Minibinder design against a ferritin-like diiron domain-containing protein

The target was a ferritin-like diiron domain-containing protein from unclassified Caudoviricetes.

Target sequence: MTIIREYVDRIAEEIQDAKHYAEQYVEYKARGNINWANRYKEMAGDELKHATYLHDMASQQIEELGKVFQPTEEMREKWERSHKEYVEKAAWVRVMMGM

Starting binder sequence: NEEEEEEAKTPAGQAEVLLRLFAKYFSAKDSGDLEAMKRLLERLERFVERHPEEPGKASAASEAAELIRKRIEALQ

Predicted complex (target, then binder):
Amino acid sequence: MTIIREYVDRIAEEIQDAKHYAEQYVEYKARGNINWANRYKEMAGDELKHATYLHDMASQQIEELGKVFQPTEEMREKWERSHKEYVEKAAWVRVMMGM
Amino acid sequence: NEEEEEEAKTPAGQAEVLLRLFAKYFSAKDSGDLEAMKRLLERLERFVERHPEEPGKASAASEAAELIRKRIEALQ
Repeated sequence: MTIIREYVDRIAEEIQDAKHYAEQYVEYKARGNINWANRYKEMAGDELKHATYLHDMASQQIEELGKVFQPTEEMREKWERSHKEYVEKAAWVRVMMGM
Repeated sequence: NEEEEEEAKTPAGQAEVLLRLFAKYFSAKDSGDLEAMKRLLERLERFVERHPEEPGKASAASEAAELIRKRIEALQ
């Protein structure tokens, strides 16, 4: 229970940071400040990598826990929401970084 | 609208329009406003039709619209 909540919170934080940095990348690039834009693109990439590692680790741990006992409906729903949020934001981060 | 179309004729303007559309989308999603999400998807799709990406780049707005469409579909 606690470990899933901790993963959910950390993934949400990291992917939101990645999204924010990717938005800054696009904004600075649009204004012609390439040096600052490149710094934010790099920061967005780092946060995206962190979020992806956390998401993959959480997915593996949830699968392993499922071999021992069934998660509650609450736990499953919380993870499903976290997963969907991560997928959408990660895709948008990659889109912004390619601009 | 004409101001949005004029702004989007440059790469900088296109980026600004996309940022505004996505900020509005995430705000609508956070508040659970499904109708606002649908209206923003329509605006994004229209933007894509009128301002295609350069040949050497992925169509960022088109990819984002597809993801938003799937999210709306899942909520219905």

Nothing was measured in a lab, so every structure and outcome described here is a computed prediction.

The variant bearing L19→F, in the binder's second helix, was predicted to underperform the starting design, which served as the first baseline. The mutation replaced a branched aliphatic side chain with a larger aromatic one. Neither binder could be placed reliably on the target, so no contact explained the loss.

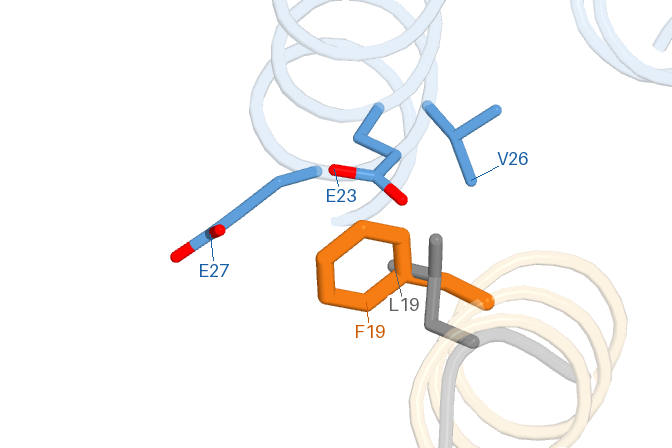
Binder L19→F near target E23, V26 and E27, with the old side chain in gray, the new one in orange and target residues in blue. These views use one predicted model apiece and draw its polar contacts as dashes; the description keeps to bonds found in a majority of the models.

With Y25→L, in the same helix, predicted affinity for the target worsened. Leucine gave up both the aromatic ring and the hydroxyl, but the binding position remained too uncertain to say which mattered.

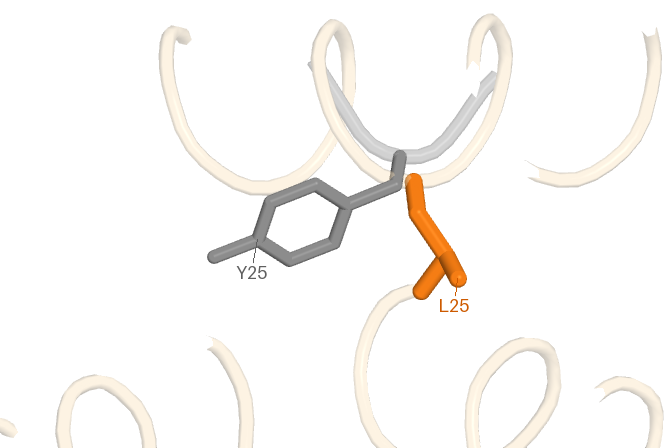
Binder Y25→L, with the old binder laid onto the new pose and no target residue close enough to draw.

The verdict on A60→I, in the binder's fourth helix, was essentially unchanged predicted binding. The added hydrophobic bulk did not settle the binder into a dependable pose, and the starting design stayed as the baseline.

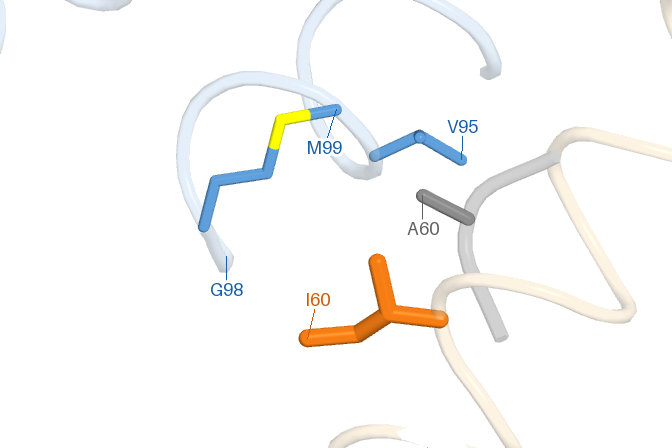
Binder A60→I near target V95, G98 and M99.

The variant bearing F22→Y, in the second helix, fell short of the baseline in predicted binding. The mutation added only a hydroxyl, which can be costly to bury without a hydrogen-bond partner, but there was no trustworthy pose in which to check that idea.

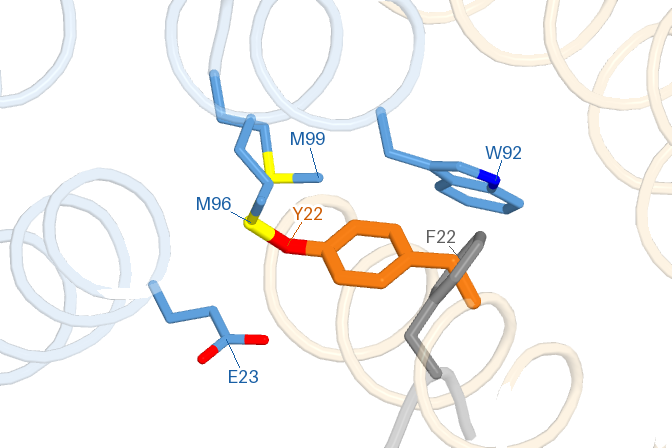
Binder F22→Y near target E23, W92, M96 and M99.

For A64→F, in the fourth helix, modelled affinity declined. A large ring took the place of a methyl group. The placement was again uncertain before and after, leaving the result without a structural explanation.

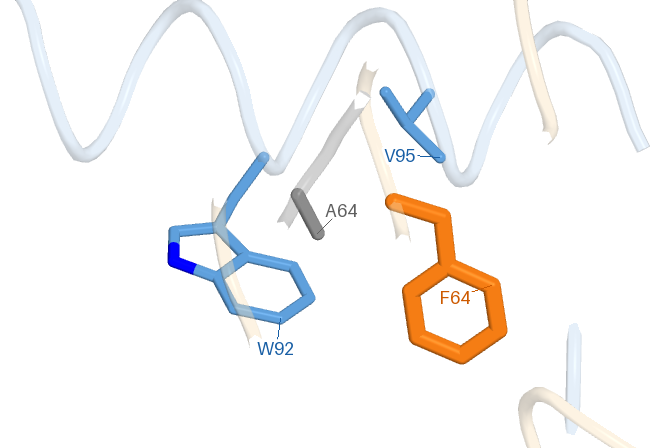
Binder A64→F near target W92 and V95.

The call on K29→R, in the second helix, was greatly improved predicted binding. Where the lysine version had no reliable pose, binder R29 now formed salt bridges with target E85 and E88. Both side chains are positive, so the gain probably came from arginine's reach and its broad guanidinium group, which can engage neighboring carboxylates together. This variant became the baseline.

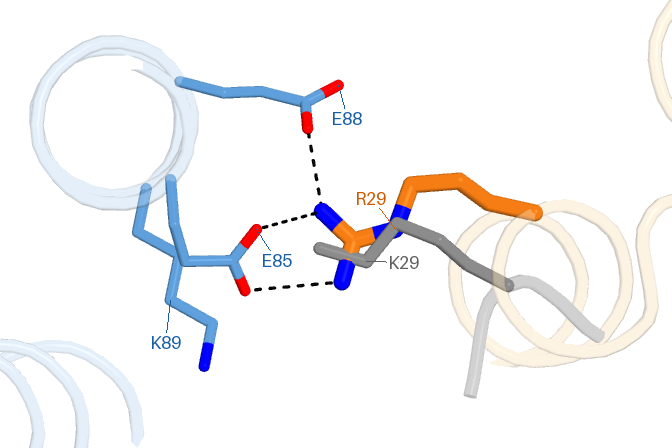
Binder K29→R near target E85, E88 and K89.

The variant bearing P55→I, in the fourth helix, was predicted to perform far below the new baseline. The proline had no consistent contact with the target. The isoleucine reached target V95, but the pose shifted: binder L19 traded target E23 and E27 for target K29 and M99, binder F26 picked up target E23, and binder A12 left target A30. Proline may have helped by shaping the start of its helix, a role that a new hydrophobic contact would not replace.

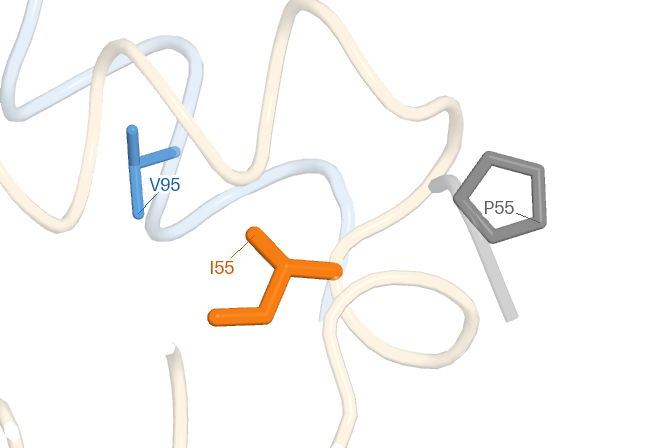
Binder P55→I near target V95, with the old binder laid onto the new pose.

With L18→W, in the second helix, predicted affinity dropped sharply. Leucine and tryptophan both rested against target M99, so the contacts did not account for the drop. The rigid indole may simply have been too large for the position.

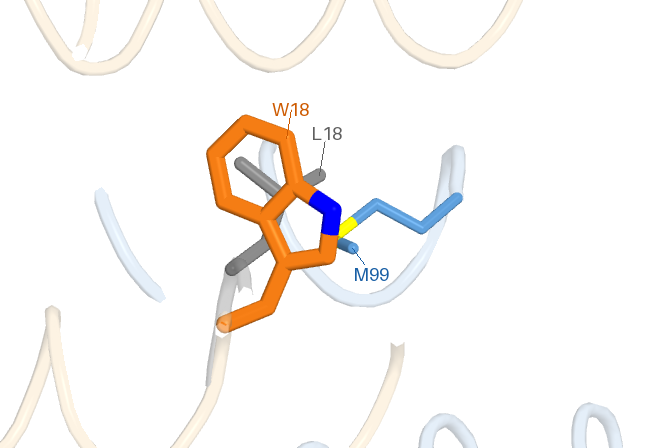
Binder L18→W near target M99.

The verdict on L67→F, in the fourth helix, was much weaker predicted binding. The leucine had nestled against target A91 and W92, whereas the phenylalanine variant could not be placed with confidence. This patch appeared to need a particular shape as well as hydrophobicity.

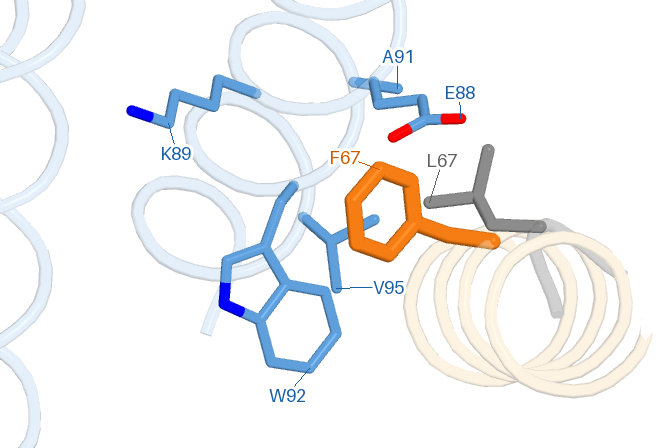
Binder L67→F near target E88, K89, A91, W92 and V95.

The variant bearing R71→H, farther along that helix, trailed the baseline by a wide margin in predicted binding. The arginine had made a salt bridge with target E88. Histidine, shorter and mostly neutral, lost that pairing and only grazed target G98 in a different pose.

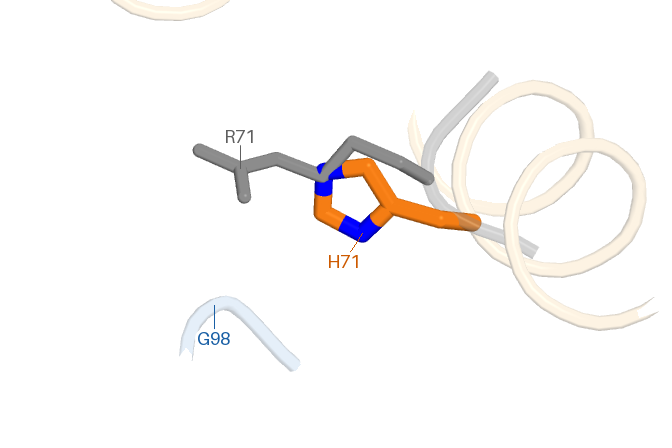
Binder R71→H near target G98, with the old binder laid onto the new pose.

For R71→I, modelled affinity fell steeply. Isoleucine could offer no charge to target E88, and the binder no longer had a dependable pose. Taken with the histidine result, this suggested that the salt bridge from binder R71 helped hold the binder in register.

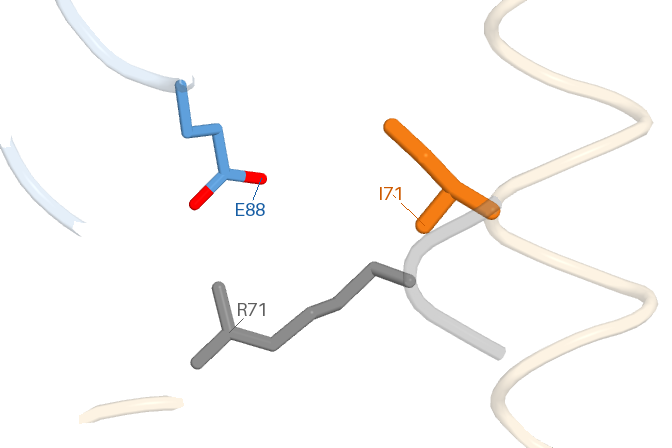
Binder R71→I near target E88, with the variant laid onto the earlier design's pose.

The call on F26→I, in the second helix, was greatly reduced predicted binding. The phenylalanine had lain against target K19, K89 and W92, where a flat ring suits both the indole and the lysines' hydrocarbon stems. Isoleucine kept no steady contact, probably for lack of reach. Binder L19 also lost target E23, and binder E63 lost target V95.

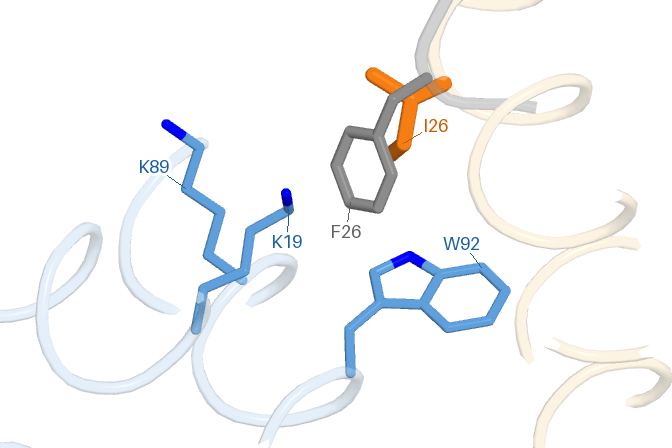
Binder F26→I near target K19, K89 and W92.

The variant bearing A64→E was predicted to do far worse than the baseline. The alanine had sat against target W92. In a different pose, the glutamate still touched W92, hydrogen-bonded to it and formed a salt bridge with target K19, but it also came near the like charge of target E23. The new polar contacts did not compensate, perhaps because the original fit left room for only a small side chain.

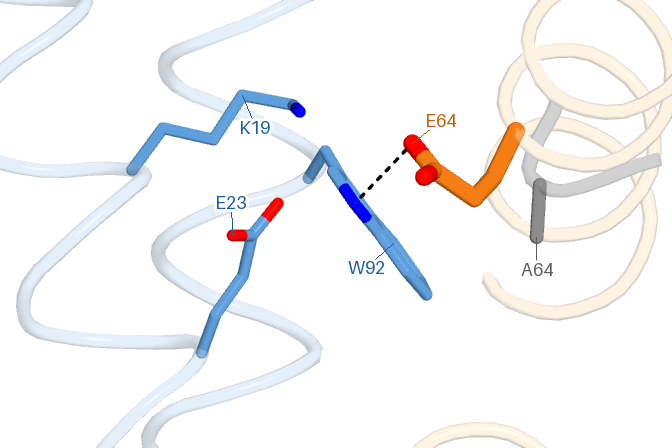
Binder A64→E near target K19, E23 and W92, with the old binder laid onto the new pose.

With F26→L, predicted affinity worsened greatly. The leucine met target E23 instead of the ring's partners, K19, K89 and W92, and the pose shifted. Binder L19 gained target K29 and A30 but lost E23, and binder F22 gained target V26. Binder A12 and L18 came away from target A30 and M99, respectively. Neither aliphatic replacement had preserved the fit, which pointed to the ring's size and flatness as the useful features.

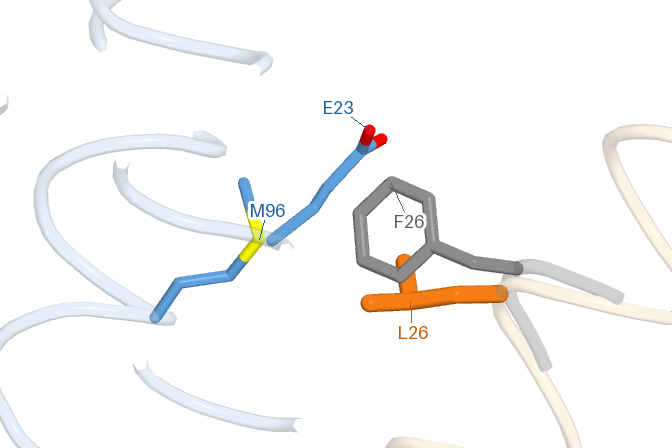
Binder F26→L near target E23 and M96, with the old binder laid onto the new pose.

The verdict on A60→I, this time made in the binder carrying R29, was much poorer predicted binding. Alanine had touched target M99, and isoleucine extended that to V95 and G98. The wider contact may have amounted to crowding. The same mutation had been neutral in the starting design, possibly because there was then no settled interface to disturb.

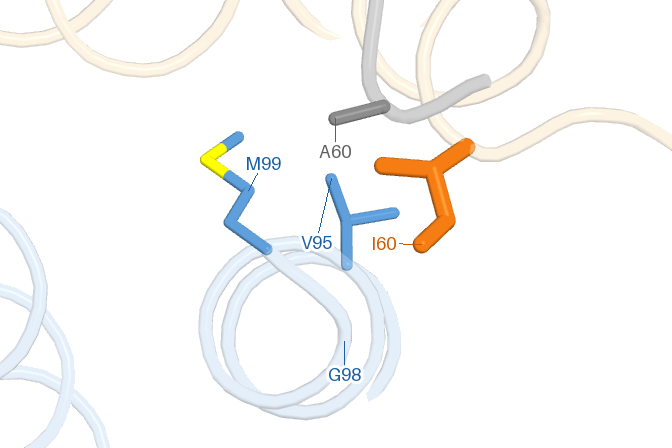
Binder A60→I near target V95, G98 and M99.

The variant bearing L19→K ranked far below the baseline in predicted binding. The leucine had lain across target E23, V26 and E27. The lysine kept V26, reached W92 and made a salt bridge with E27, but the pose shifted. Binder A60 moved from target M99 to V95, binder L67 from target A91 to V87, binder E63 lost target V95, and binder A15 met target M99. Since phenylalanine had also fared worse here, leucine's compact nonpolar shape seemed to matter more than matching the nearby acids.

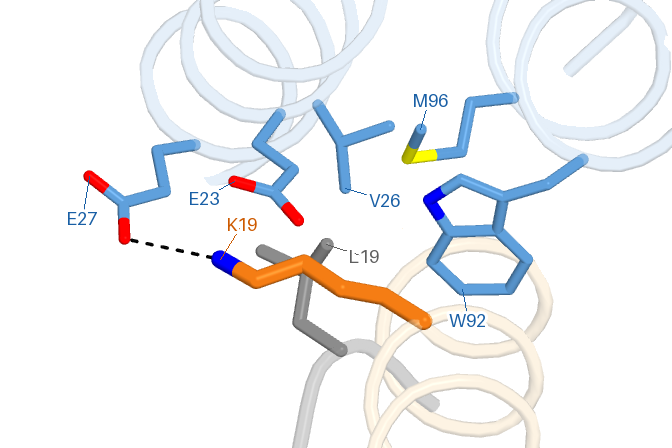
Binder L19→K near target E23, V26, E27, W92 and M96.

For K57→H, in the fourth helix, modelled affinity improved. The lysine had no lasting target contact, and the histidine only brushed target M99. Elsewhere, binder R29 came close to the like charge of target K89, which would not be expected to help. The contacts therefore offered little explanation for the gain. The mutation was kept alongside R29 in the new baseline.

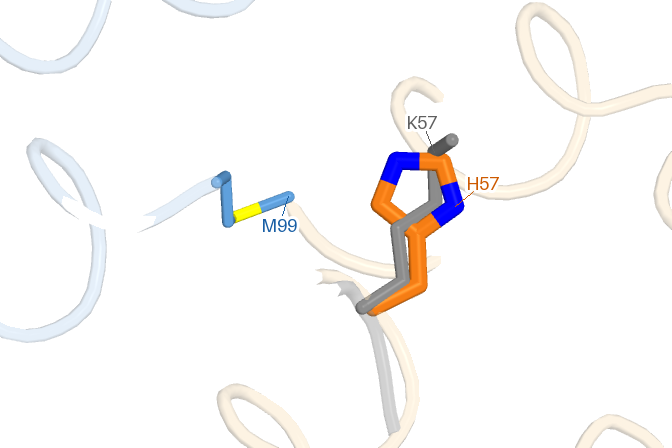
Binder K57→H near target M99.

The call on A64→F, now in the binder carrying R29 and H57, was sharply reduced predicted binding. Alanine had touched only target W92, while phenylalanine spread across W92, V95 and M96. Every enlargement tried at this position had lost ground, suggesting that a small side chain let the helix sit close to W92.

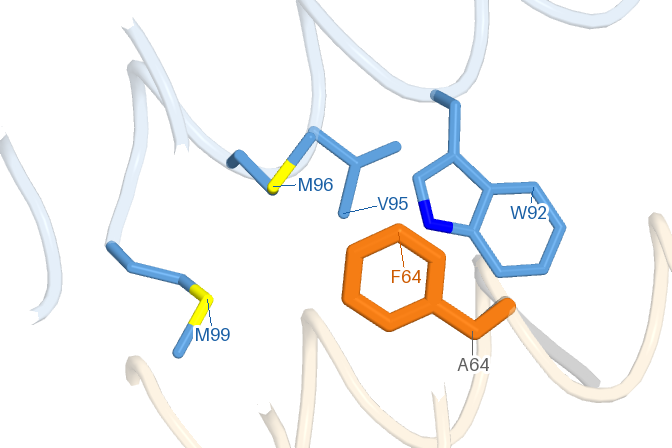
Binder A64→F near target W92, V95, M96 and M99.

The best design overall carried K29→R and K57→H. It was predicted to bind far better than the start, and its interface was modelled with confidence.

Final binder sequence: NEEEEEEAKTPAGQAEVLLRLFAKYFSARDSGDLEAMKRLLERLERFVERHPEEPGHASAASEAAELIRKRIEALQ

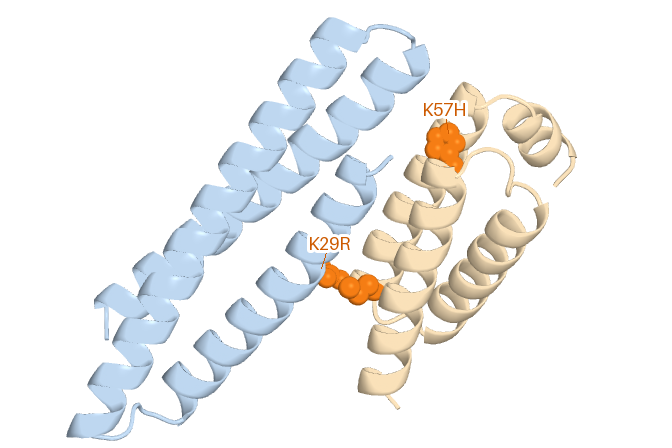
The whole final complex, with the target in pale blue, the binder in pale orange and the side chains that differ from the start as orange spheres.

The predictions favored a binder that surrounded target W92 with closely fitted side chains from its second and fourth helices: F22, Y25, F26, A64, L67 and I68. Within that group, they preferred phenylalanine at 26, alanine at 64 and leucine at 67. Binder L18, F22 and A60 covered target M99, while binder L19 lay over target E23, V26 and E27. The support for F22 and for Y25, which also hydrogen-bonded to target E88, came from variants without reliable poses, and I68 was never varied.

At the target's acidic patch, the predictions favored arginine at binder position 29 to pair with E85 and E88, and at 71 to pair with E88. They also preferred proline at binder position 55 and histidine at 57, for less certain reasons. They went against extra bulk at binder positions 18, 19, 60, 64 and 67, aliphatic replacements for F26, and charge at 19 or 64. On this surface, a new contact or salt bridge was not expected to help when it came at the cost of the established pose.